# Designing a minibinder against ribosomal protein bS20

The surface in question is a largely helical face of bS20, a protein of the bacterial small ribosomal subunit. It is rich in arginine and lysine and includes a short loop. The binder is a helical protein of 90 residues.

Target sequence: MPNHKSAIKRVRQNEKRRDNNRSNRSRLRTSIKKLRAALAGSNSAEESVTLLPETVSTIDKAVQKGVLHRNAAARYKSRLTTRVNQATAK

Starting binder: DFAEYIKRIAKYFSADELRRLIRQLPNASGSGLKETLRRILRVLASRNPDNPEVQELHDASRDFVDEEDDEEDFEDLAEEVIDIFKEVLD

Computed backbone of the complex, before any changes:
Amino acid sequence: MPNHKSAIKRVRQNEKRRDNNRSNRSRLRTSIKKLRAALAGSNSAEESVTLLPETVSTIDKAVQKGVLHRNAAARYKSRLTTRVNQATAK
Amino acid sequence: DFAEYIKRIAKYFSADELRRLIRQLPNASGSGLKETLRRILRVLASRNPDNPEVQELHDASRDFVDEEDDEEDFEDLAEEVIDIFKEVLD
């Protein structure tokens, strides 16, 4: 029955596990989005140079944890590095 | 987790089905890609209605798809799914 304490506890625990897995992937996505926003914004060159190493580290860790496929990681790093280089080359 | 979930999902489809999905994903964009990914998950769930693994894969993958609301993120997601499907076909 949905209101049983044991059933409520199990639902909350399942949501917590799913939230943790989603948080690991979402943390990766947030890091990538933050760097992309920095590249598009008024502080692009300075902030993006600072963020790139942290984003690359997050991407590499995501591959190690099985959250991100290795080919996707290579594409993220290549595309983001290229954009940061372009922003700083001017 | 996401990459592993998609790899496990791919094993429930035939090689011809995977090739068809690989062709469909690049042709969708924005909300069309989101709906295409949801359709893939619905087909998987309908084929395996009492399989706890399939239900977990469906729920976890839907959370990743539903969280993304940026077209660039959907394109990144689709490319990752395609990489995984191609790896399974090899």

All structures and effects on binding described here come from prediction, and none from laboratory measurement. Each variant carries a set of swaps in the binder and is compared with the incumbent, the best design so far. The first incumbent is the starting design, which the prediction cannot place reliably on the target.

## The binder's amino terminus and helices 4 and 5

Q: Binder residues Asp63 in helix 4 and Glu72 in helix 5 have no dependable contacts yet. What do D63W and E72D do?

A: Computed binding goes down, and the starting design stays. The variant also lacks a settled position, so contacts cannot explain the drop.

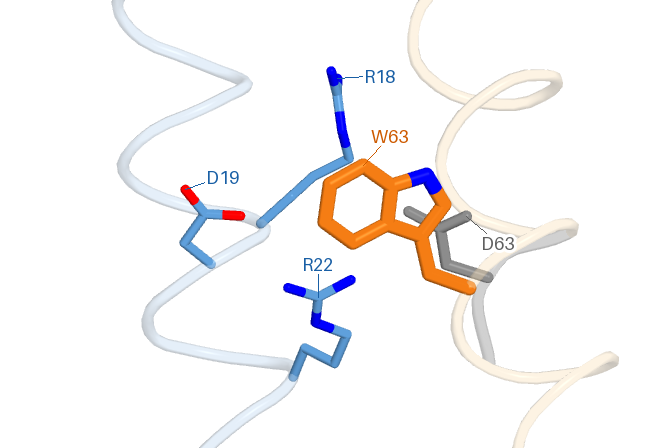
D63W near target Arg18, Asp19 and Arg22, with the old binder overlaid on the new pose; in close-ups the old side chain is gray, the new one orange and target residues blue. The close-ups each come from a single predicted structure, whose polar contacts are dashed; a bond that most other predictions lack is treated as absent in the text.

Q: Binder Ala3 in helix 1 and Asp50 in a loop likewise have no known partners. How does a variant with A3V and D50E fare?

A: It is predicted to bind more tightly and becomes the incumbent. A definite pose emerges, in which Val3 rests against target Gly66, Leu68 and His69 and forms a backbone-to-backbone hydrogen bond with Gly66. Glu50 finds no lasting partner. The larger hydrophobic side chain of valine may help seat the binder on the target's loop, though neither swap is tested alone.

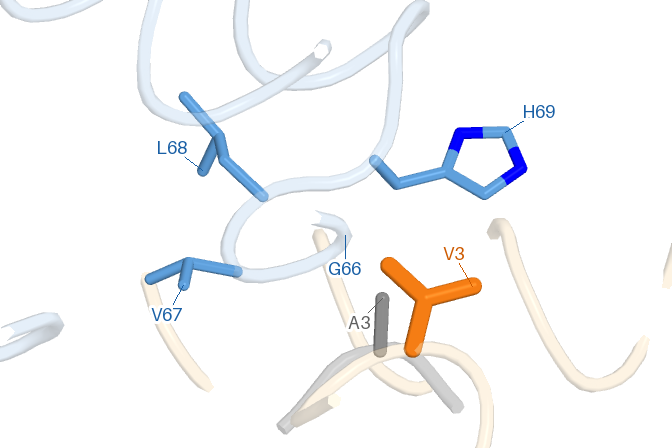
A3V with target Gly66, Val67, Leu68 and His69.

Q: Binder Asp1 grazes target Asn21 and the stretch from Lys65 to Val67. Asp83 in helix 5 lies against target His69 and Asn71 and forms a salt bridge with Arg75. What follows from D1E and D83S?

A: The variant is predicted to bind more weakly and is dropped. Its placement becomes uncertain. Serine cannot form the salt bridge, a plausible cause, although D1E may contribute.

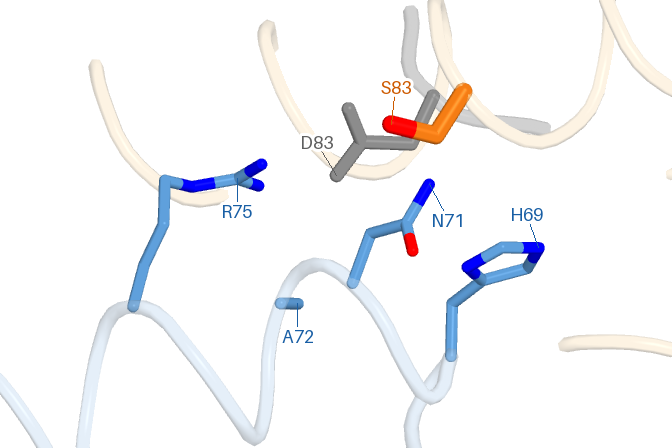
D83S with target His69, Asn71, Ala72 and Arg75.

Q: Binder Glu67 in helix 4 leans on target Arg22 and pairs with its charge, while Asp70 in the next loop pairs with target Lys33. What about E67M with D70Q?

A: Computed binding falls, leaving the incumbent in place. No reliable pose remains. Both swaps remove negative charge opposite a positive surface, which probably costs attraction.

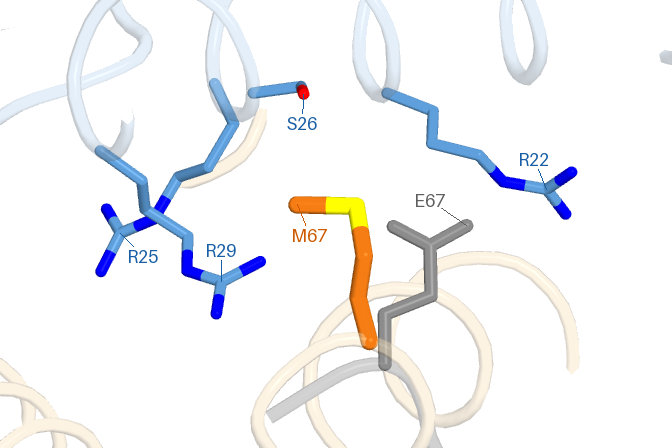
E67M with target Arg22, Arg25, Ser26 and Arg29.

Q: Binder Asp63 has no steady partner, and Asp73 in helix 5 touches target Arg29 and forms a salt bridge with Lys33. What happens with D63E and D73E?

A: Computed binding goes up, and both swaps are kept. Glu63 forms a salt bridge with target Arg22. Glu73 lies against target Arg29 and Lys33, pairing with Arg29, and binder Glu72 gains a bridge to target Arg83. Glutamate offers the same charge with longer reach, which may suit either site or both.

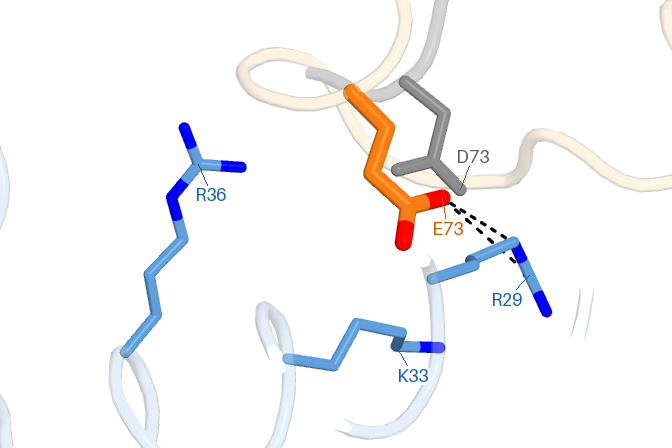
D73E with target Arg29, Lys33 and Arg36.

Q: Binder Tyr5 in helix 1 brushes target Arg18 and Asn21. Glu72 rests on target Arg36 and bridges to both it and Arg83. How do Y5R and E72S compare?

A: This variant is predicted to bind more weakly, so the incumbent stays. Arg5 makes the same faint contacts as tyrosine, while Ser72 only skims target Lys33. Binder Asp69 loses its bridge to target Arg29, though Glu63 and Asp70 gain bridges to target Arg18 and Lys33. Losing the Glu72 pairings seems the likeliest cause, perhaps along with repulsion of the added arginine.

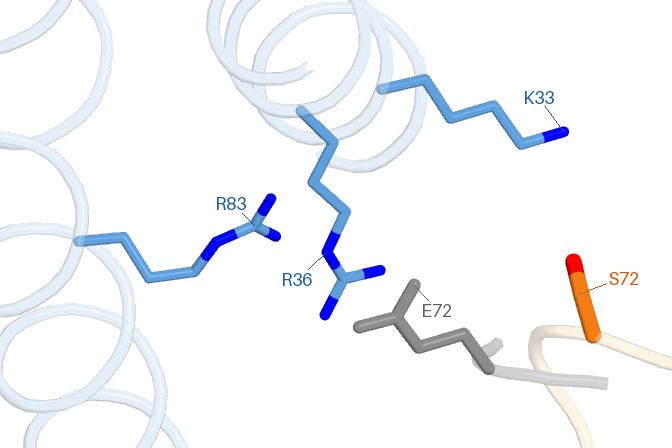
E72S with target Lys33, Arg36 and Arg83.

## Around target Arg75 and the helix bearing Arg25

Q: Binder Glu68, in the loop after helix 4, lightly touches target Arg29. Asp83 still meets target His69, Asn71 and Arg75. What comes of E68R and D83E?

A: Computed binding goes down sharply, and the variant is discarded. It has no dependable pose. Arginine puts positive charge near Arg29, and glutamate may be too long for the site at 83.

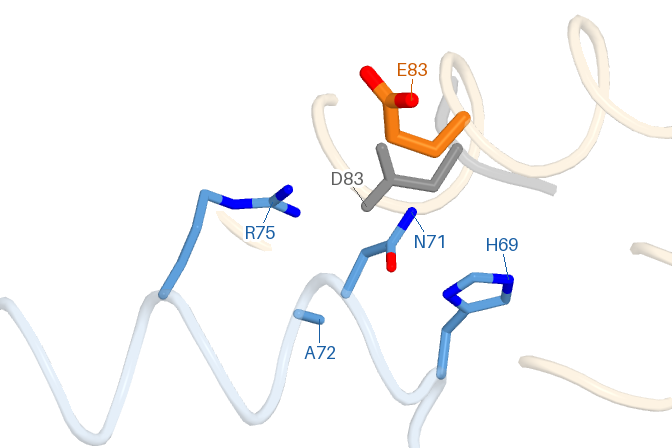
D83E, overlaid on the earlier design's pose, with target His69, Asn71, Ala72 and Arg75.

Q: Binder Asp76 in helix 5 forms a salt bridge with target Arg36 and both touches and hydrogen-bonds to Tyr76. What if D76E accompanies D83E, beside target Arg75?

A: The variant is predicted to bind far more weakly and is set aside. Again it cannot be placed reliably. Both swaps preserve charge, so side-chain length appears to matter at one or both positions.

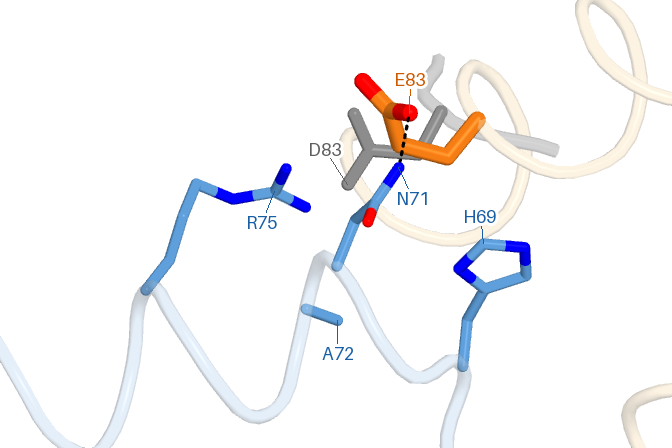
D83E with target His69, Asn71, Ala72 and Arg75.

Q: Binder Phe64 in helix 4 lies against target Arg25, and Asp83 keeps its bridge to target Arg75. What do F64H and D83N bring?

A: A large fall in computed binding leaves the incumbent unchanged. The pose is lost. Asparagine has roughly the shape of aspartate without its charge, suggesting that charge matters at 83, but the more polar ring at 64 could also cost something.

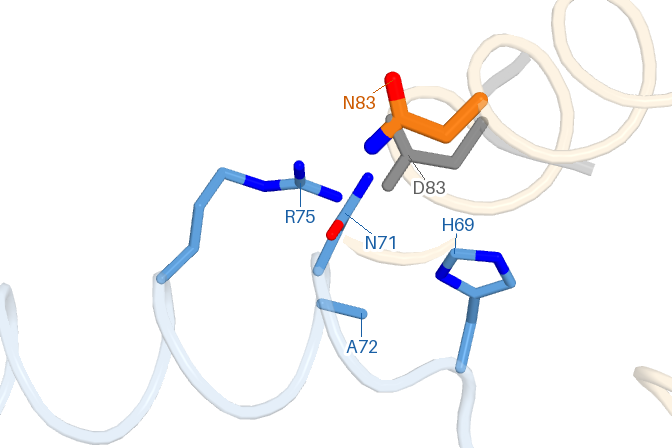
D83N, overlaid on the earlier design's pose, with target His69, Asn71, Ala72 and Arg75.

Q: Binder Asp1 now rests on target Gly66, and Glu68 just reaches target Arg29. How does the pair D1N and E68Q do?

A: It is predicted to bind more tightly and gives the new incumbent. Asn1 stays on Gly66 and adds a hydrogen bond to the backbone of target Lys65, while Gln68 remains peripheral. That bond may help, since an amide can donate hydrogen bonds where a carboxylate cannot. Evidently some acids are dispensable.

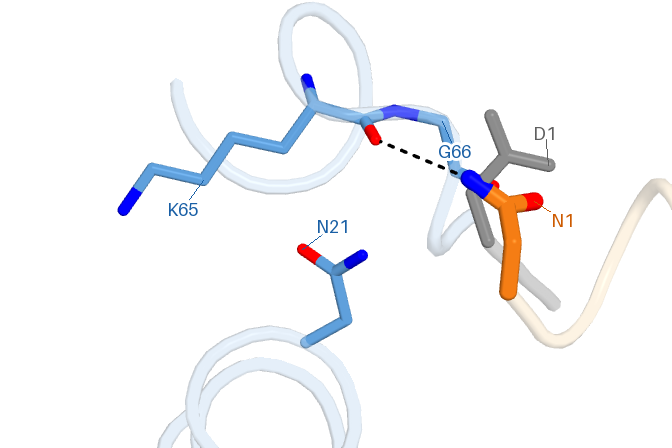
D1N with target Asn21, Lys65 and Gly66.

Q: Binder Pro26 in helix 2 and Lys86 in helix 5 make no steady contact, while Phe64 lies on target Arg25. What is the effect of P26K, F64L and K86R?

A: Computed binding rises, and all three swaps are carried forward. Lys26 and Arg86 have no regular partners, and Leu64 only grazes Arg25. Binder Asn1 loses its bond to target Lys65, and Glu73 loses a bridge to target Lys33. The contacts do not explain this gain.

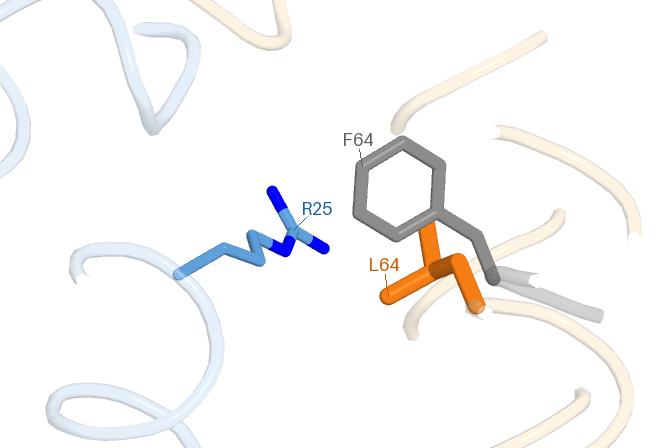
F64L with target Arg25.

## The target's loop and its flanking helices

Q: Binder Ala60 in helix 4 brushes target Arg22, and loop residue Asp69 bridges to target Arg29 and Lys33. Glu80 in helix 5 bridges to target Arg25, hydrogen-bonds to the His69 backbone and touches His69 and Ala72. What do A60V, D69A and E80N do together?

A: Computed binding drops steeply, and none is kept. Val60 meets target Arg18, and Ala69 scarcely reaches Arg29. Asn80 bonds to the backbone of target Val67 and His69 and touches Leu68 and Ala72, but no longer pairs with Arg25. Binder Glu67 takes up that arginine, while Phe2 loses touch with it and Val3 with target His69. The lost charges probably unsettle the fit.

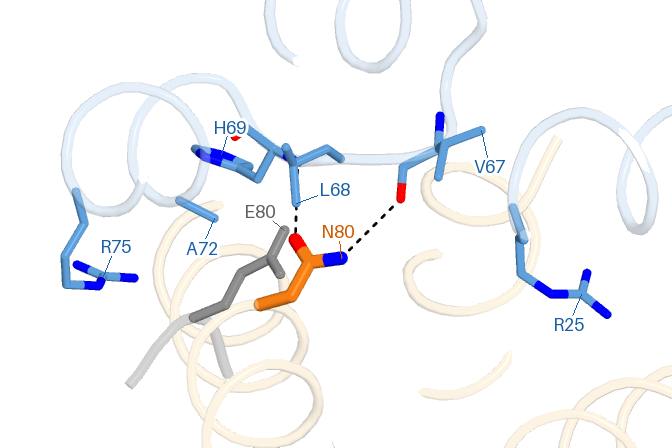
E80N with target Arg25, Val67, Leu68, His69, Ala72 and Arg75.

Q: What about D69A and E80N alone, replacing the same partners of target Arg29, Lys33 and Arg25?

A: This variant too is predicted to bind much more weakly, and the incumbent holds. Ala69 and Asn80 make the same contacts as in the previous variant, and binder Phe2 and Val3 suffer the same losses. The drop therefore does not require A60V.

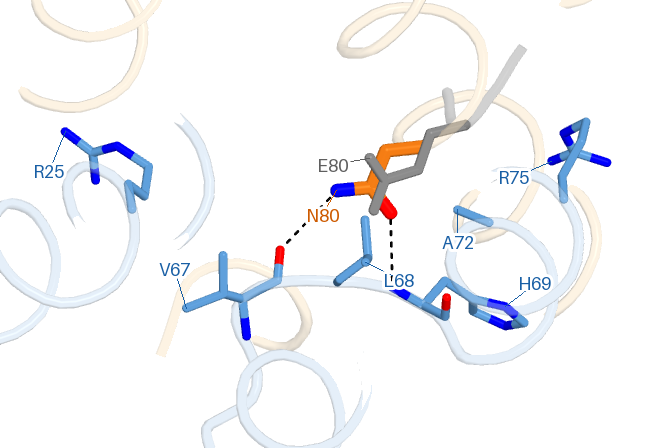
E80N with target Arg25, Val67, Leu68, His69, Ala72 and Arg75.

Q: In binder helix 4, Glu56 has no steady partner, and Glu67 now hydrogen-bonds to target Ser26 and makes a backbone hydrogen bond with Arg29. How do E56N and E67P fare?

A: Computed binding goes down, so neither is adopted. Asn56 touches and hydrogen-bonds to target Arg18, but Pro67 has no lasting contact. Target Lys33 trades its bridge with binder Asp69 for one with Glu73. Proline lacks a polar side chain and constrains the backbone, which may spoil this end of the helix.

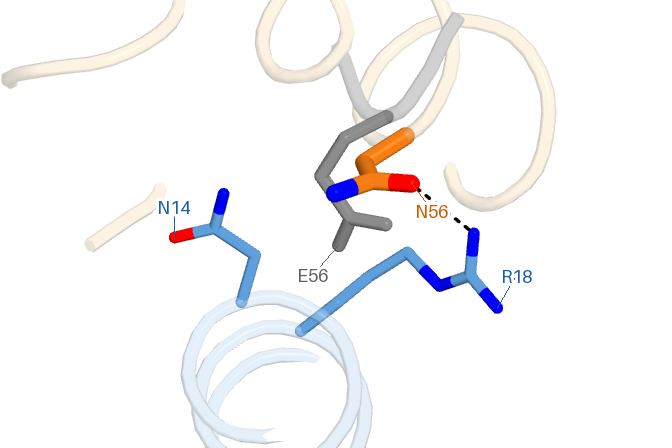
E56N near target Asn14 and Arg18, with the old binder overlaid on the new pose.

Q: Binder Glu79 in helix 5 lies on target Arg75 and bridges to it and Arg79. Glu67 meets target Ser26 and Arg29, and Asp83 meets His69, Asn71 and Arg75. What results from E67D, E79D and D83S?

A: The variant is predicted to bind far more weakly and is rejected. Asp67 keeps the backbone bond with target Arg29 and pairs with Arg22 in place of bonding to Ser26. Asp79 hardly reaches its arginines, and Ser83 offers Arg75 only a hydrogen bond. Weaker charge pairing around target Arg75 is a likely reason.

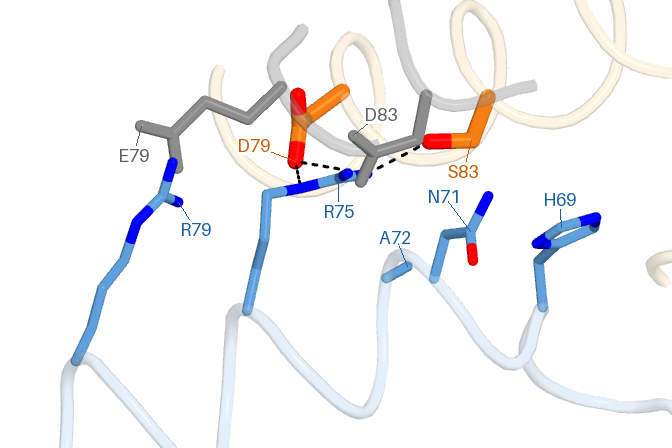
D83S and E79D with target His69, Asn71, Ala72, Arg75 and Arg79.

Q: Binder Asp76 bridges to target Arg36 and rests on Tyr76, while Glu87, further along helix 5, hydrogen-bonds to target His69. What happens with D76N and E87D?

A: Computed binding goes down a long way, and the incumbent remains. No trustworthy pose is found. Asparagine cannot form the bridge to Arg36, a plausible cause, though this variant alone cannot separate the swaps.

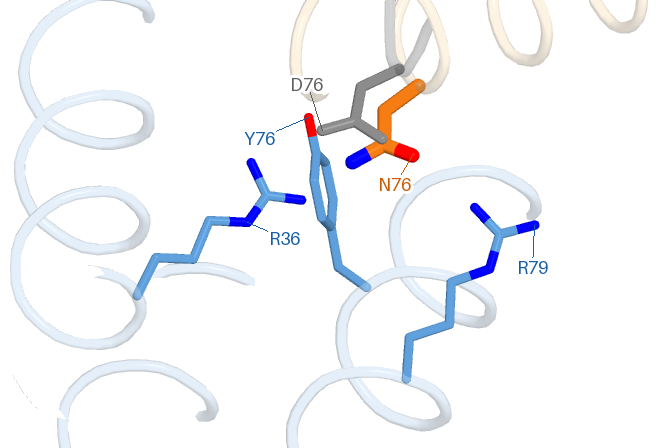
D76N, overlaid on the earlier design's pose, with target Arg36, Tyr76 and Arg79.

Q: Binder Glu56 and Glu75, the latter in helix 5, lack steady partners, whereas Asp69 bridges to target Arg29 and Lys33. What do E56N, D69A and E75R do?

A: Computed binding is about unchanged, so the incumbent stays. Asn56 and Arg75 of the binder find no regular contact, and Ala69 gives up its bridges. Since D69A is tolerated here, E80N probably drove the large drops when the two were combined. Similar reasoning points to E67P over E56N in their shared variant.

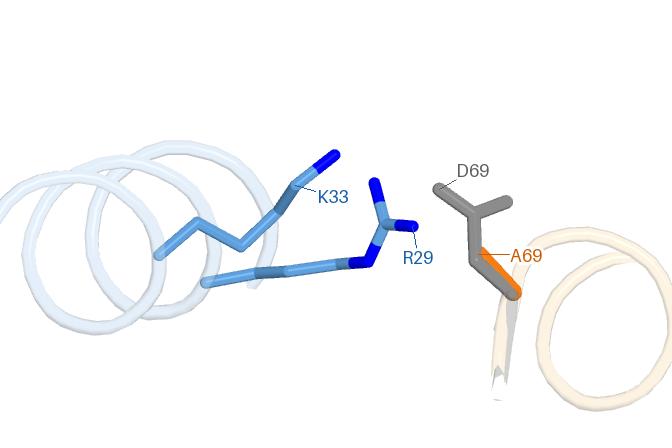
D69A with target Arg29 and Lys33.

Q: Binder Tyr5 and Leu41, the latter in helix 3, have no steady contact, and Glu87 bonds to target His69. What follows from Y5D, L41G and E87D?

A: The variant is predicted to bind about as tightly and does not replace the incumbent. Asp5 gains a salt bridge to target Arg17 and a hydrogen bond to Asn21, while Gly41 has no partner. Glycine may destabilize its helix and offset those gains. Asp87 keeps the His69 bond and rests against that residue, which suggests D76N was the costly swap when paired with E87D.

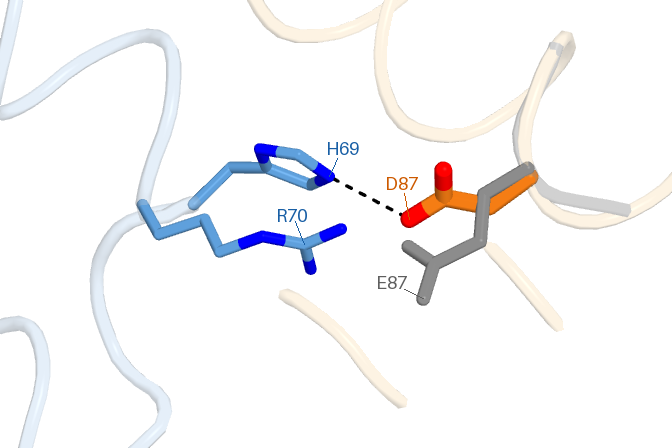
E87D near target His69 and Arg70, with the old binder overlaid on the new pose.

Q: Binder Glu56 has no steady partner, Glu67 meets target Ser26 and Arg29, and Glu80 links target Arg25 with His69 and Ala72. How do E56I, E67D and E80G fare?

A: Computed binding falls heavily, and the swaps are discarded. The binder has no reliable placement. Glycine removes the side chain at 80 and favors helices poorly, a likely cause, though the other swaps may share in the loss.

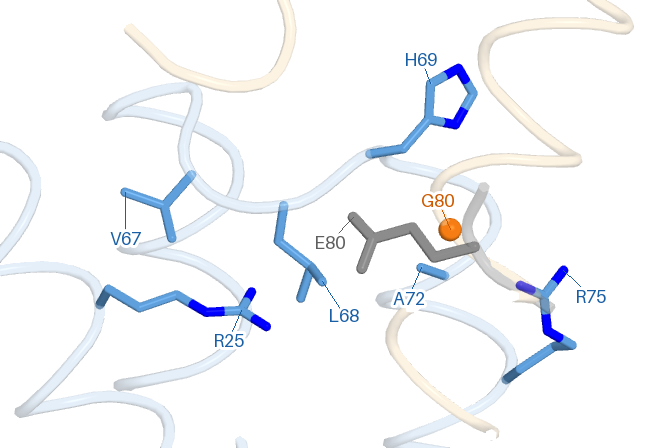
E80G with target Arg25, Val67, Leu68, His69, Ala72 and Arg75.

## What bS20 wants from a binder

The best design carries D1N, A3V, P26K, D50E, D63E, F64L, E68Q, D73E and K86R. It is predicted to bind far more tightly than the start, with a confidently modelled interface.

Final binder: NFVEYIKRIAKYFSADELRRLIRQLKNASGSGLKETLRRILRVLASRNPENPEVQELHDASRELVDEQDDEEEFEDLAEEVIDIFREVLD

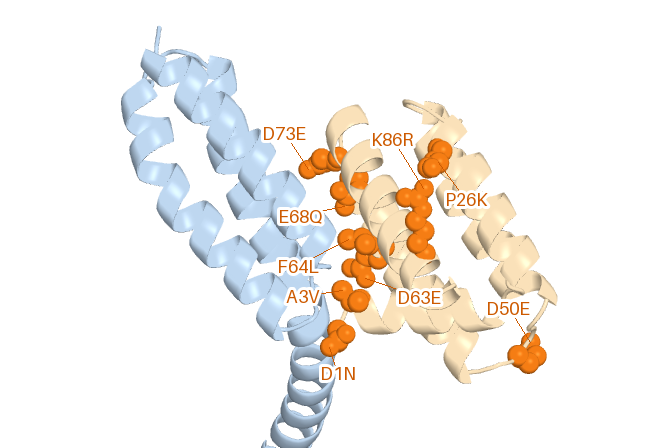
The final complex, with the target pale blue, the binder pale orange and side chains that differ from the start as orange spheres.

The predictions favor an amino terminus that fits against the target's loop. Binder Asn1 touches target Gly66, while Phe2 and Val3 form backbone hydrogen bonds with it. Their hydrophobic side chains cover target Arg25 and Val67 (Phe2) and Leu68 and His69 (Val3).

They also favor a row of acids along helix 5. Binder Glu72 pairs with target Arg36 and Arg83, Glu73 with Arg29, Asp76 with Arg36, Glu79 with Arg75 and Arg79, Glu80 with Arg25, and Asp83 with Arg75. Binder Ile84 and Glu87 add contact with target His69, and either acid seems acceptable at 87. In helix 4, Glu67 supplies hydrogen bonds to target Ser26 and Arg29.

The predictions discourage neutralizing or resizing the acids at binder positions 67, 72, 76, 79, 80 and 83. Every variant that does so loses computed binding, although each carries other swaps too. Negative charge elsewhere appears less important, since variants without it at 1, 68 or 69 can do as well or better. What seems to count most is an acid of the right length opposite each of the target's central arginines.